A tyrosine on one of the target's helices stands out at this site, next to a run of methionine and leucine side chains and a loop carrying an aspartate. The target is a response regulatory domain-containing protein from unclassified Acidobacteriota, possibly a single domain of it, and the binder is a 126-residue nanobody.

Target: MLVVGSAASFSPAFEELGRYGYRFEEVADTQAARTYLLRHPADAVLLCLPTARAEAQGAFAWLRDVKEELPVVVISGEADMQPYLAAMECGAFDYFTSLTPVAEMERVLANAVRWRRQKVA

Starting nanobody: QVQLVESGGGLVQPGGSLRLSCAASGSTFEYSSMGWYRQAPGKQRELVAHITISGTTIYADSVKGRFTISRDNAKNTVYLQMNSLKPEDTAVYYCNEREPGAVGSILTGTGPYTSWGQGTQVTVSS

Predicted complex (target, then binder):
């Protein structure tokens, strides 16, 4: 899994996901994500919004440019109408918040990987 | 191949409650976000509530605090609990299923890889 942006607000969730066997590589921003993905495969992307002030146009522009076969989940501290619509209409697979249970995060990430394999096959 | 069937509509007095259901079949429900929309006579269809696979929800301002969207993945069903109903909630209510990565507006529920139910009538009248 590739994590884009600061994961600090979600560290307890990422620790618990590690117990499920998930491995995370972290990059600071979407530019670093583009560079990383040129050289490394990823099963899915976690795009962290809260610390990067992801209202920035660049994060959603990147989300639209990511290949259809690579699922992207957005993580934010909360969901309001406009950020939710912006992310989901740009092709996000799901939108996690501070209220999202880790068990649901794991289930959705497993679904995202399975969805990708069906698309690629 | 996706079929969405809404139920639970009816006639209620102002202040009353209804629970709408949308049963999905032939679908990839486990990969889909779901929405409830409504259309009053002479008006455009509008988003009421939307829910992701993980359960993240959003609501139109006109229904916040009164309506609750939820989903039961084991039953491939999405619900809309409507409380404190008002005459202005009178409309045909539609369920919508949206696949991941779909292009198009969620506000209108348009675009490829989206599916609609046939609708259920809700009438709020004194």
């Amino acid at each position: 899994m590739l994590v884009v942006g600061s994961a600090a607000s979600f560290s307890p969730a990422f620790e618990e996901l590690g117990r499920y066997g998930y491995r995370f590589e972290e990059v600071a921003d979407t530019q670093a994500a583009r560079t990383y993905l040129l050289r490394h495969p990823a099963d899915a992307v976690l795009l962290c919004l809260p610390t990067a002030r992801a209202e920035a146009q660049g994060a959603f522009a990147w989300l639209r440019d990511v290949k259809e076969e690579l699922p992207v989940v957005v993580i934010s501290g909360e969901a309001d109408m406009q950020p939710y619509l912006a992310a989901m209409e740009c092709g996000a697979f799901d939108y996690f918040t501070s209220l999202t249970p880790v068990a649901e995060m794991e289930r959705v990430l497993a679904n995202a990987v399975r969805w990708r394999r069906q698309k690629v096959a | 191949q996706v079929q969405l069937v809404e139920s639970g509509g009816g006639l209620v007095q102002p202040g009353g409650s209804l629970r709408l259901s949308c049963a999905a079949s032939g679908s990839t429900f486990e990969y889909s976000s779901m929405g409830w929309y409504r259309q009053a006579p002479g008006k455009q269809r509008e988003l009421v509530a939307h829910i992701t696979i993980s359960g993240t929800t959003i609501y139109a301002d006109s229904v916040k605090g009164r309506f609750t969207i939820s989903r039961d993945n084991a039953k491939n069903t999405v619900y809309l609990q409507m409380n404190s109903l008002k005459p202005e909630d009178t409309a045909v209510y539609y369920c919508n299923e949206r696949e991941p990565g779909a292009v198009g507006s969620i506000l209108t529920g348009t675009g490829p890889y989206t599916s609609w139910g046939q609708g259920t009538q809700v009438t709020v009248s004194s």

All structures are computed, and each effect reflects how a predicted interface scores, with nothing measured. Numbering runs sequentially along each chain, without an antibody scheme. Each variant is built on the incumbent, the best design so far, and compared with it.

## Variant 1: H50I

H50I, in CDR2, scores far below the starting design. His50 both packs against the target's Tyr84 and hydrogen-bonds to it, whereas isoleucine can only pack. Binder Thr52 also loses touch with target Met88. The polar ring probably helps seat CDR2.

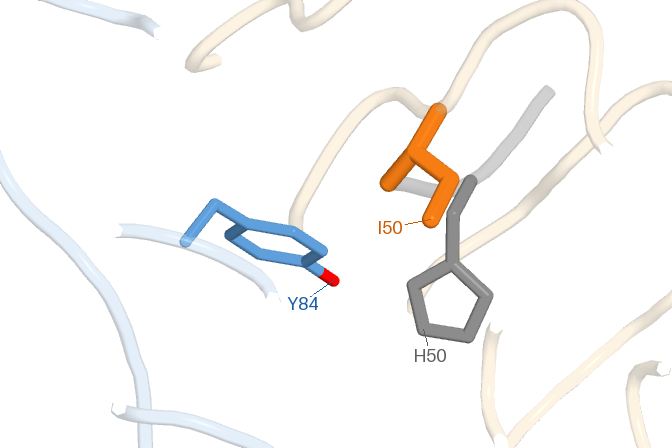
H50I beside target Tyr84, with the old side chain gray, the new one orange and target residues blue. These views use one predicted model apiece and draw its polar contacts as dashes; the discussion ignores those that don't recur across predictions.

## Variant 2: T56D/G101E

Together, T56D in CDR2 and G101E in CDR3 are predicted to destabilize the complex greatly. Thr56 lies against target Tyr84 and Tyr95 and hydrogen-bonds to the Tyr95 backbone, while Gly101 grazes Gly91 and Ala92. The variant has no reliable placement on the target, and either new carboxylate could be responsible.

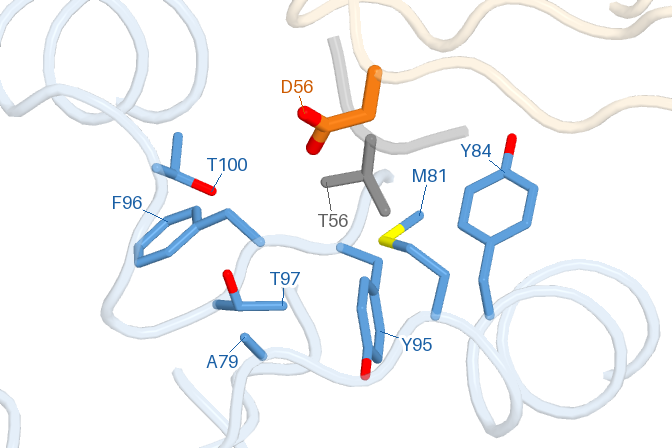
T56D with target Tyr84, Tyr95, Phe96 and Thr97.

## Variant 3: T28I

With T28I in CDR1, the score is essentially unchanged. Thr28 only brushes target Trp115, and isoleucine finds no lasting contact, so the starting design stays.

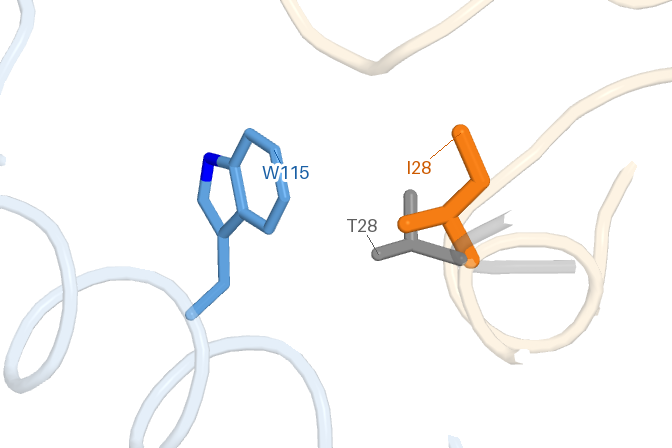
T28I near target Trp115.

## Variant 4: Y31K

The CDR1 change Y31K scores below the incumbent. Tyr31 rests on target Asn111 and Trp115 and hydrogen-bonds to Arg114. Lysine gives up these contacts and brings a positive charge close to Arg114, which likely repels it.

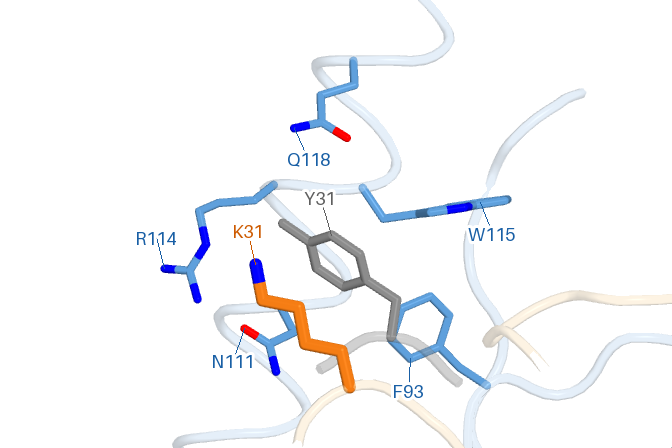
Y31K with target Asn111, Arg114 and Trp115.

## Variant 5: I58Y

I58Y, in CDR2, is predicted to destabilize the complex. Tyrosine keeps isoleucine's packing on target Met81 and Tyr84 and also reaches Leu85. The contacts do not explain the drop, though the ring may be too bulky here.

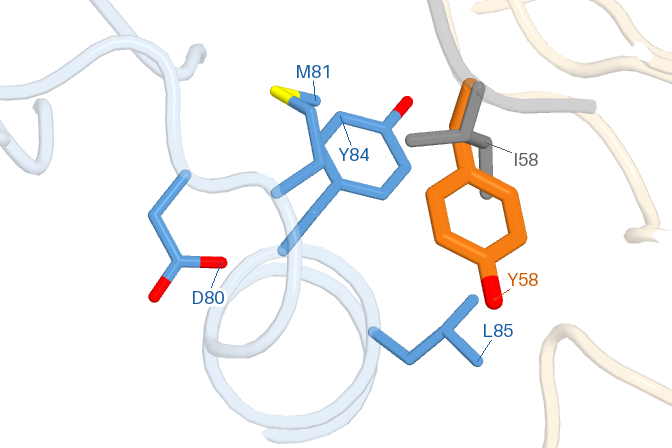
I58Y with target Met81, Tyr84 and Leu85.

## Variant 6: I53D/S54N

The CDR2 pair I53D/S54N falls far below the incumbent. Ile53 packs on target Phe93 and Val108, and Ser54 hydrogen-bonds to Asp94 through both backbone and side chain. After the changes, the prediction settles on no dependable binding arrangement. An aspartate near Asp94 may be repelled, but its effect cannot be separated from the asparagine's.

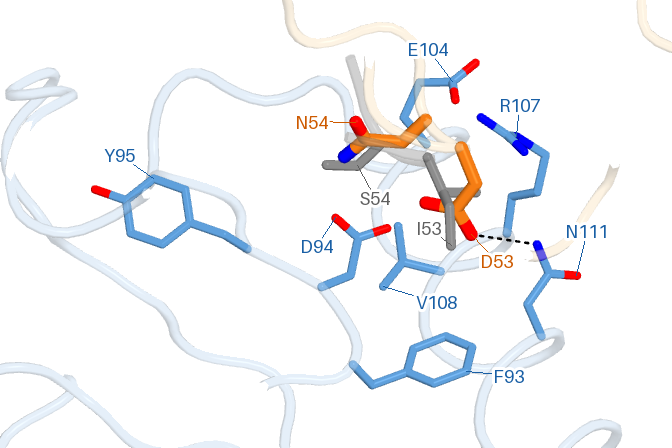
I53D/S54N with target Phe93, Asp94, Arg107 and Val108.

## Variant 7: V103R

V103R, in CDR3, is predicted to stabilize the complex and becomes the incumbent. Valine has no persistent partner. Arginine hydrogen-bonds to the backbone of target Arg64, Val66 and Cys90, and packs along Arg64, Cys90 and Gly91. Its length and hydrogen-bond donors appear to give CDR3 a new anchor.

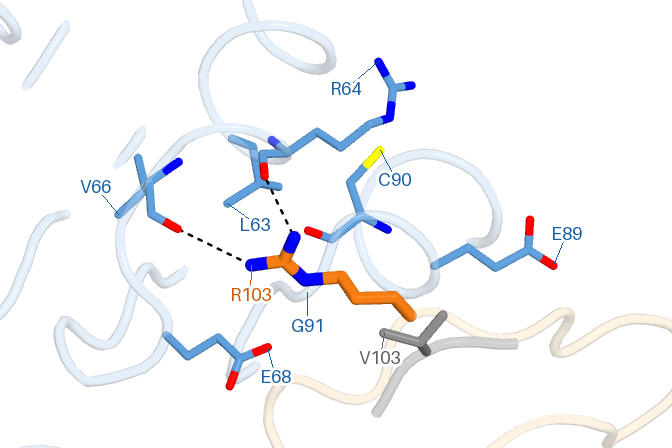
V103R with target Arg64, Val66, Cys90 and Gly91.

## Variant 8: I58V

I58V scores level with the incumbent and is not kept. Binder Ile58 now touches target Met81, Tyr84 and Leu85, and valine trades Leu85 for Ala79. Set against the tyrosine result, this suggests that a compact aliphatic side chain is enough.

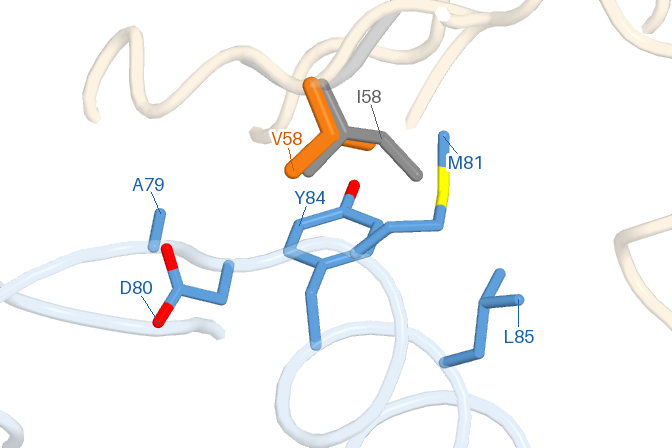
I58V with target Ala79, Met81, Tyr84 and Leu85.

## Variant 9: I53F/G104D

Combining I53F in CDR2 with G104D in CDR3 lifts the score above the incumbent, and both are carried forward. Phenylalanine packs on target Arg107 and Val108 and retains the backbone hydrogen bond to Asp94, but loses isoleucine's Phe93 contact and backbone bond to Arg107. Binder Ser54 gains a bond to the Tyr95 backbone. Asp104, like the glycine it replaces, only skims target Glu89. Neither change is tested alone, so the credit remains unassigned.

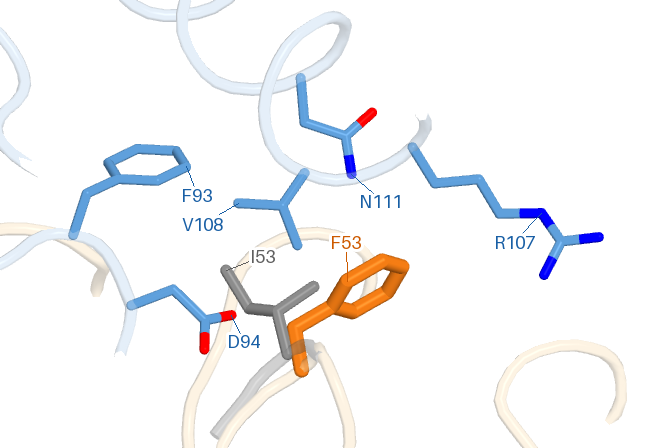
I53F with target Phe93, Asp94, Arg107 and Val108.

## Variant 10: Y31S/R98P

A large predicted destabilization follows Y31S in CDR1 with R98P in CDR3. Serine touches target Phe93 in place of tyrosine's contacts with Asn111 and Arg114. Proline cannot supply Arg98's hydrogen bond to the target's Met88 backbone and might also distort the base of CDR3. Either change could account for the loss.

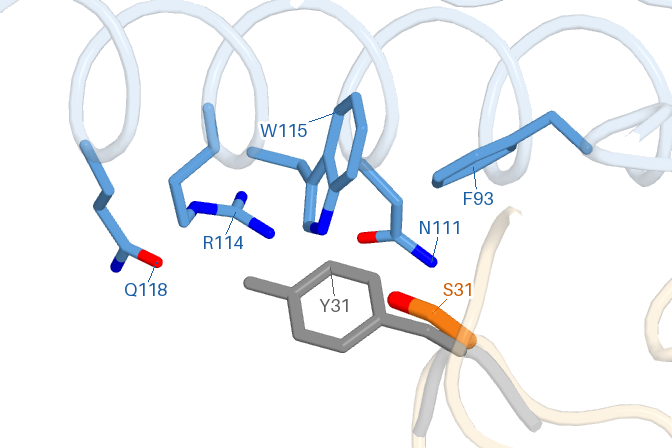
Y31S with target Phe93, Asn111 and Arg114.

## Variant 11: T56V

T56V scores below the incumbent. Valine, nearly the same shape as threonine, still packs on target Tyr84 and Tyr95 and adds Thr97, but the hydrogen bond to the Tyr95 backbone disappears. Binder Thr52 and Phe53 also lose some contact with Asp94. The missing hydroxyl is the likely cause.

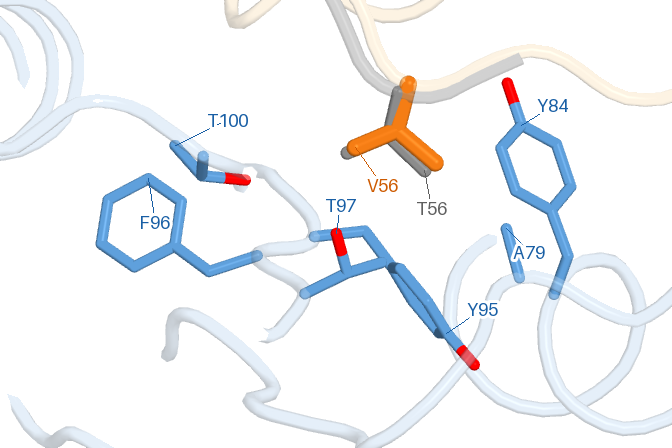
T56V with target Tyr84, Tyr95 and Thr97.

## Variant 12: F53R

F53R leaves the score about where it is, and Phe53 stays. Arginine preserves the Val108 packing and the backbone bond to Asp94. It forms a salt bridge with target Glu104 but also sits close to Arg107, so attraction and repulsion may cancel.

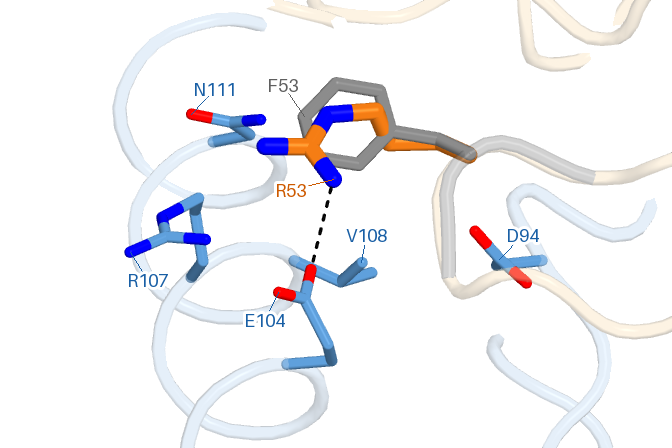
F53R with target Asp94, Glu104, Arg107 and Val108.

## Variant 13: S105Q

The CDR3 change S105Q ties with the incumbent and is set aside. Serine hydrogen-bonds to target Glu89, which glutamine hardly reaches. That bond seems to contribute little.

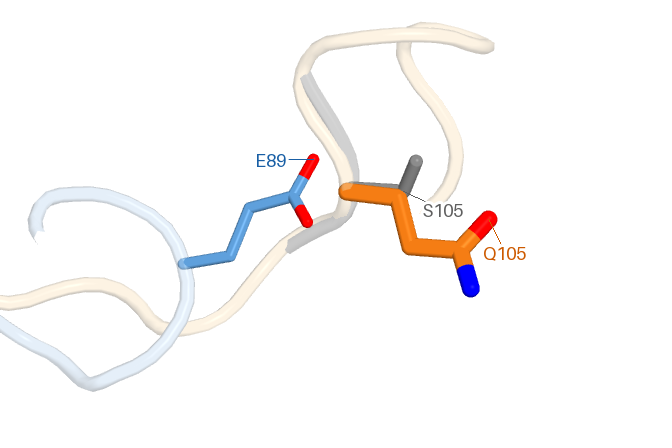
S105Q beside target Glu89.

## Variant 14: Y31N

Y31N scores above the incumbent and replaces it. Tyrosine's hydrogen bond to target Arg114 is gone, as is binder Phe53's backbone bond to Asp94. In return, asparagine hydrogen-bonds to Asp94, Asn111 and the Phe93 backbone while packing on Phe93, Val108 and Asn111. A short, neutral amide apparently bridges the target's loop and helix in a way that tyrosine, lysine and serine do not.

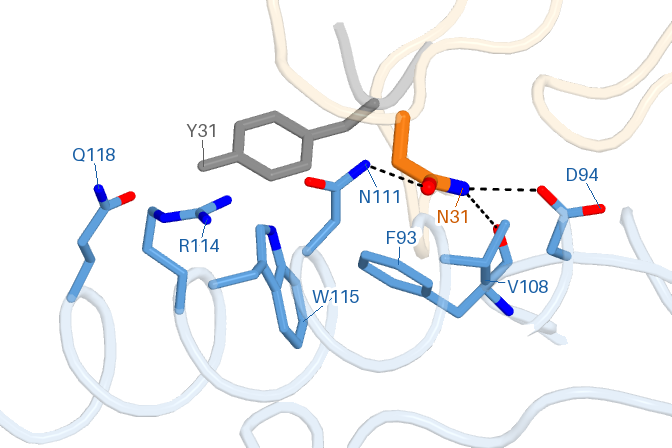
Y31N with target Phe93, Asp94, Val108, Asn111 and Arg114.

## Variant 15: S54E

S54E is predicted to destabilize the complex severely. Glutamate packs on target Phe96 and Val108 but forfeits serine's hydrogen bonds to Asp94 and the Tyr95 backbone. Binder Asn31 also loses its bonds to Phe93 and Asp94. A longer, negative side chain beside Asp94 probably disrupts the shared network.

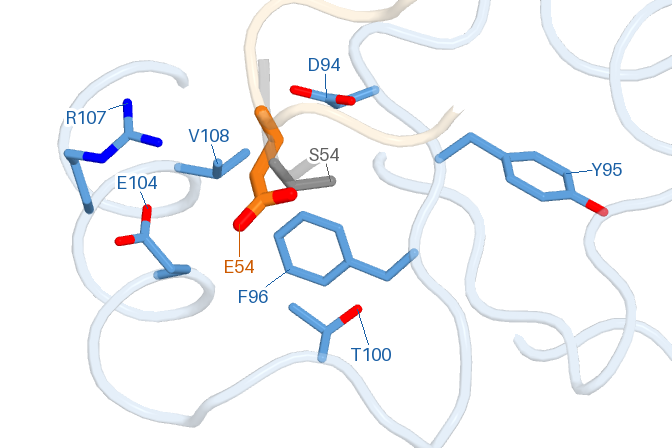
S54E with target Asp94, Tyr95, Phe96 and Val108.

## Variant 16: Y59F

Y59F, in CDR2, makes no real difference to the score and is not adopted. Both rings make only glancing contact with target Met81, so the hydroxyl seems unimportant to the interface.

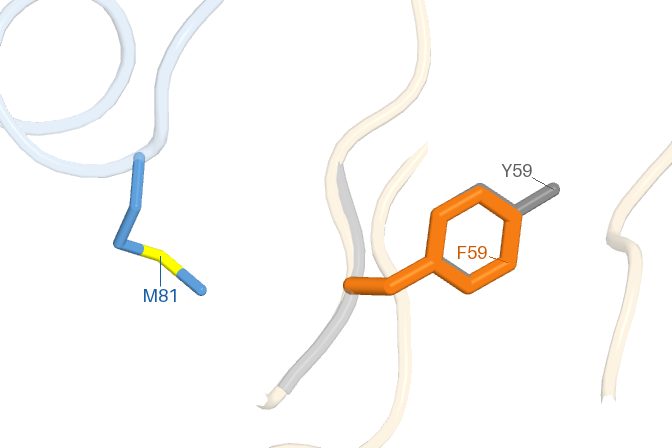
Y59F near target Met81.

## Variant 17: S33R

S33R, in CDR1, comes in below the incumbent. Serine just grazes target Met88, while arginine reaches the Phe93 backbone with a hydrogen bond. Binder Arg98, however, loses its bond to the Met88 backbone, perhaps because the new arginine crowds or repels it.

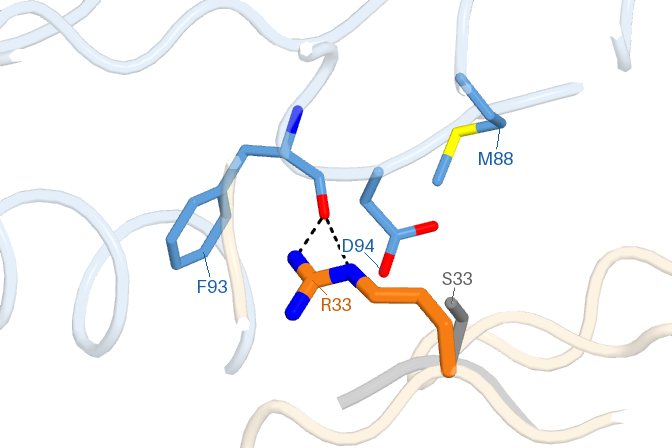
S33R with target Met88, Phe93 and Asp94.

## The final design

The best design is variant 14, which carries Y31N/I53F/V103R/G104D. It scores far above the start, and its interface is predicted with confidence.

Final nanobody: QVQLVESGGGLVQPGGSLRLSCAASGSTFENSSMGWYRQAPGKQRELVAHITFSGTTIYADSVKGRFTISRDNAKNTVYLQMNSLKPEDTAVYYCNEREPGARDSILTGTGPYTSWGQGTQVTVSS

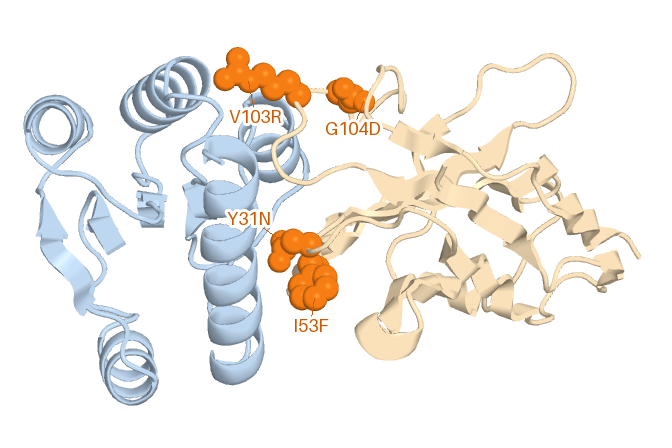
The final complex, with the target pale blue, the binder pale orange and side chains that differ from the start as orange spheres.

## What this target wants

The predictions favor small, neutral hydrogen-bonding side chains along the target's loop from Phe93 to Phe96. On the binder, these are Asn31, Thr52, Ser54 and Thr56, with Asp94 and the loop backbone as their main partners. Target Tyr84 is better served by His50, which packs and hydrogen-bonds, than by isoleucine.

Against target Met81, Leu85 and Met88, the modelled interface uses aliphatic side chains: isoleucine or valine at binder position 58, plus Leu47, Ile106 and Leu107, which are never varied. Binder Arg98 and Arg103 reach the target backbone at Met88 and Arg64, and Glu30 forms a salt bridge with target Arg114. Position 53 accepts phenylalanine or arginine, while the changes tried at 28, 59 and 105 matter little.

The predictions disfavor glutamate at binder position 54, lysine at 31, arginine at 33, tyrosine at 58, and losing the polar group at 50 or 56. The pairs T56D/G101E, I53D/S54N and Y31S/R98P are also disfavored, though none of their changes is isolated.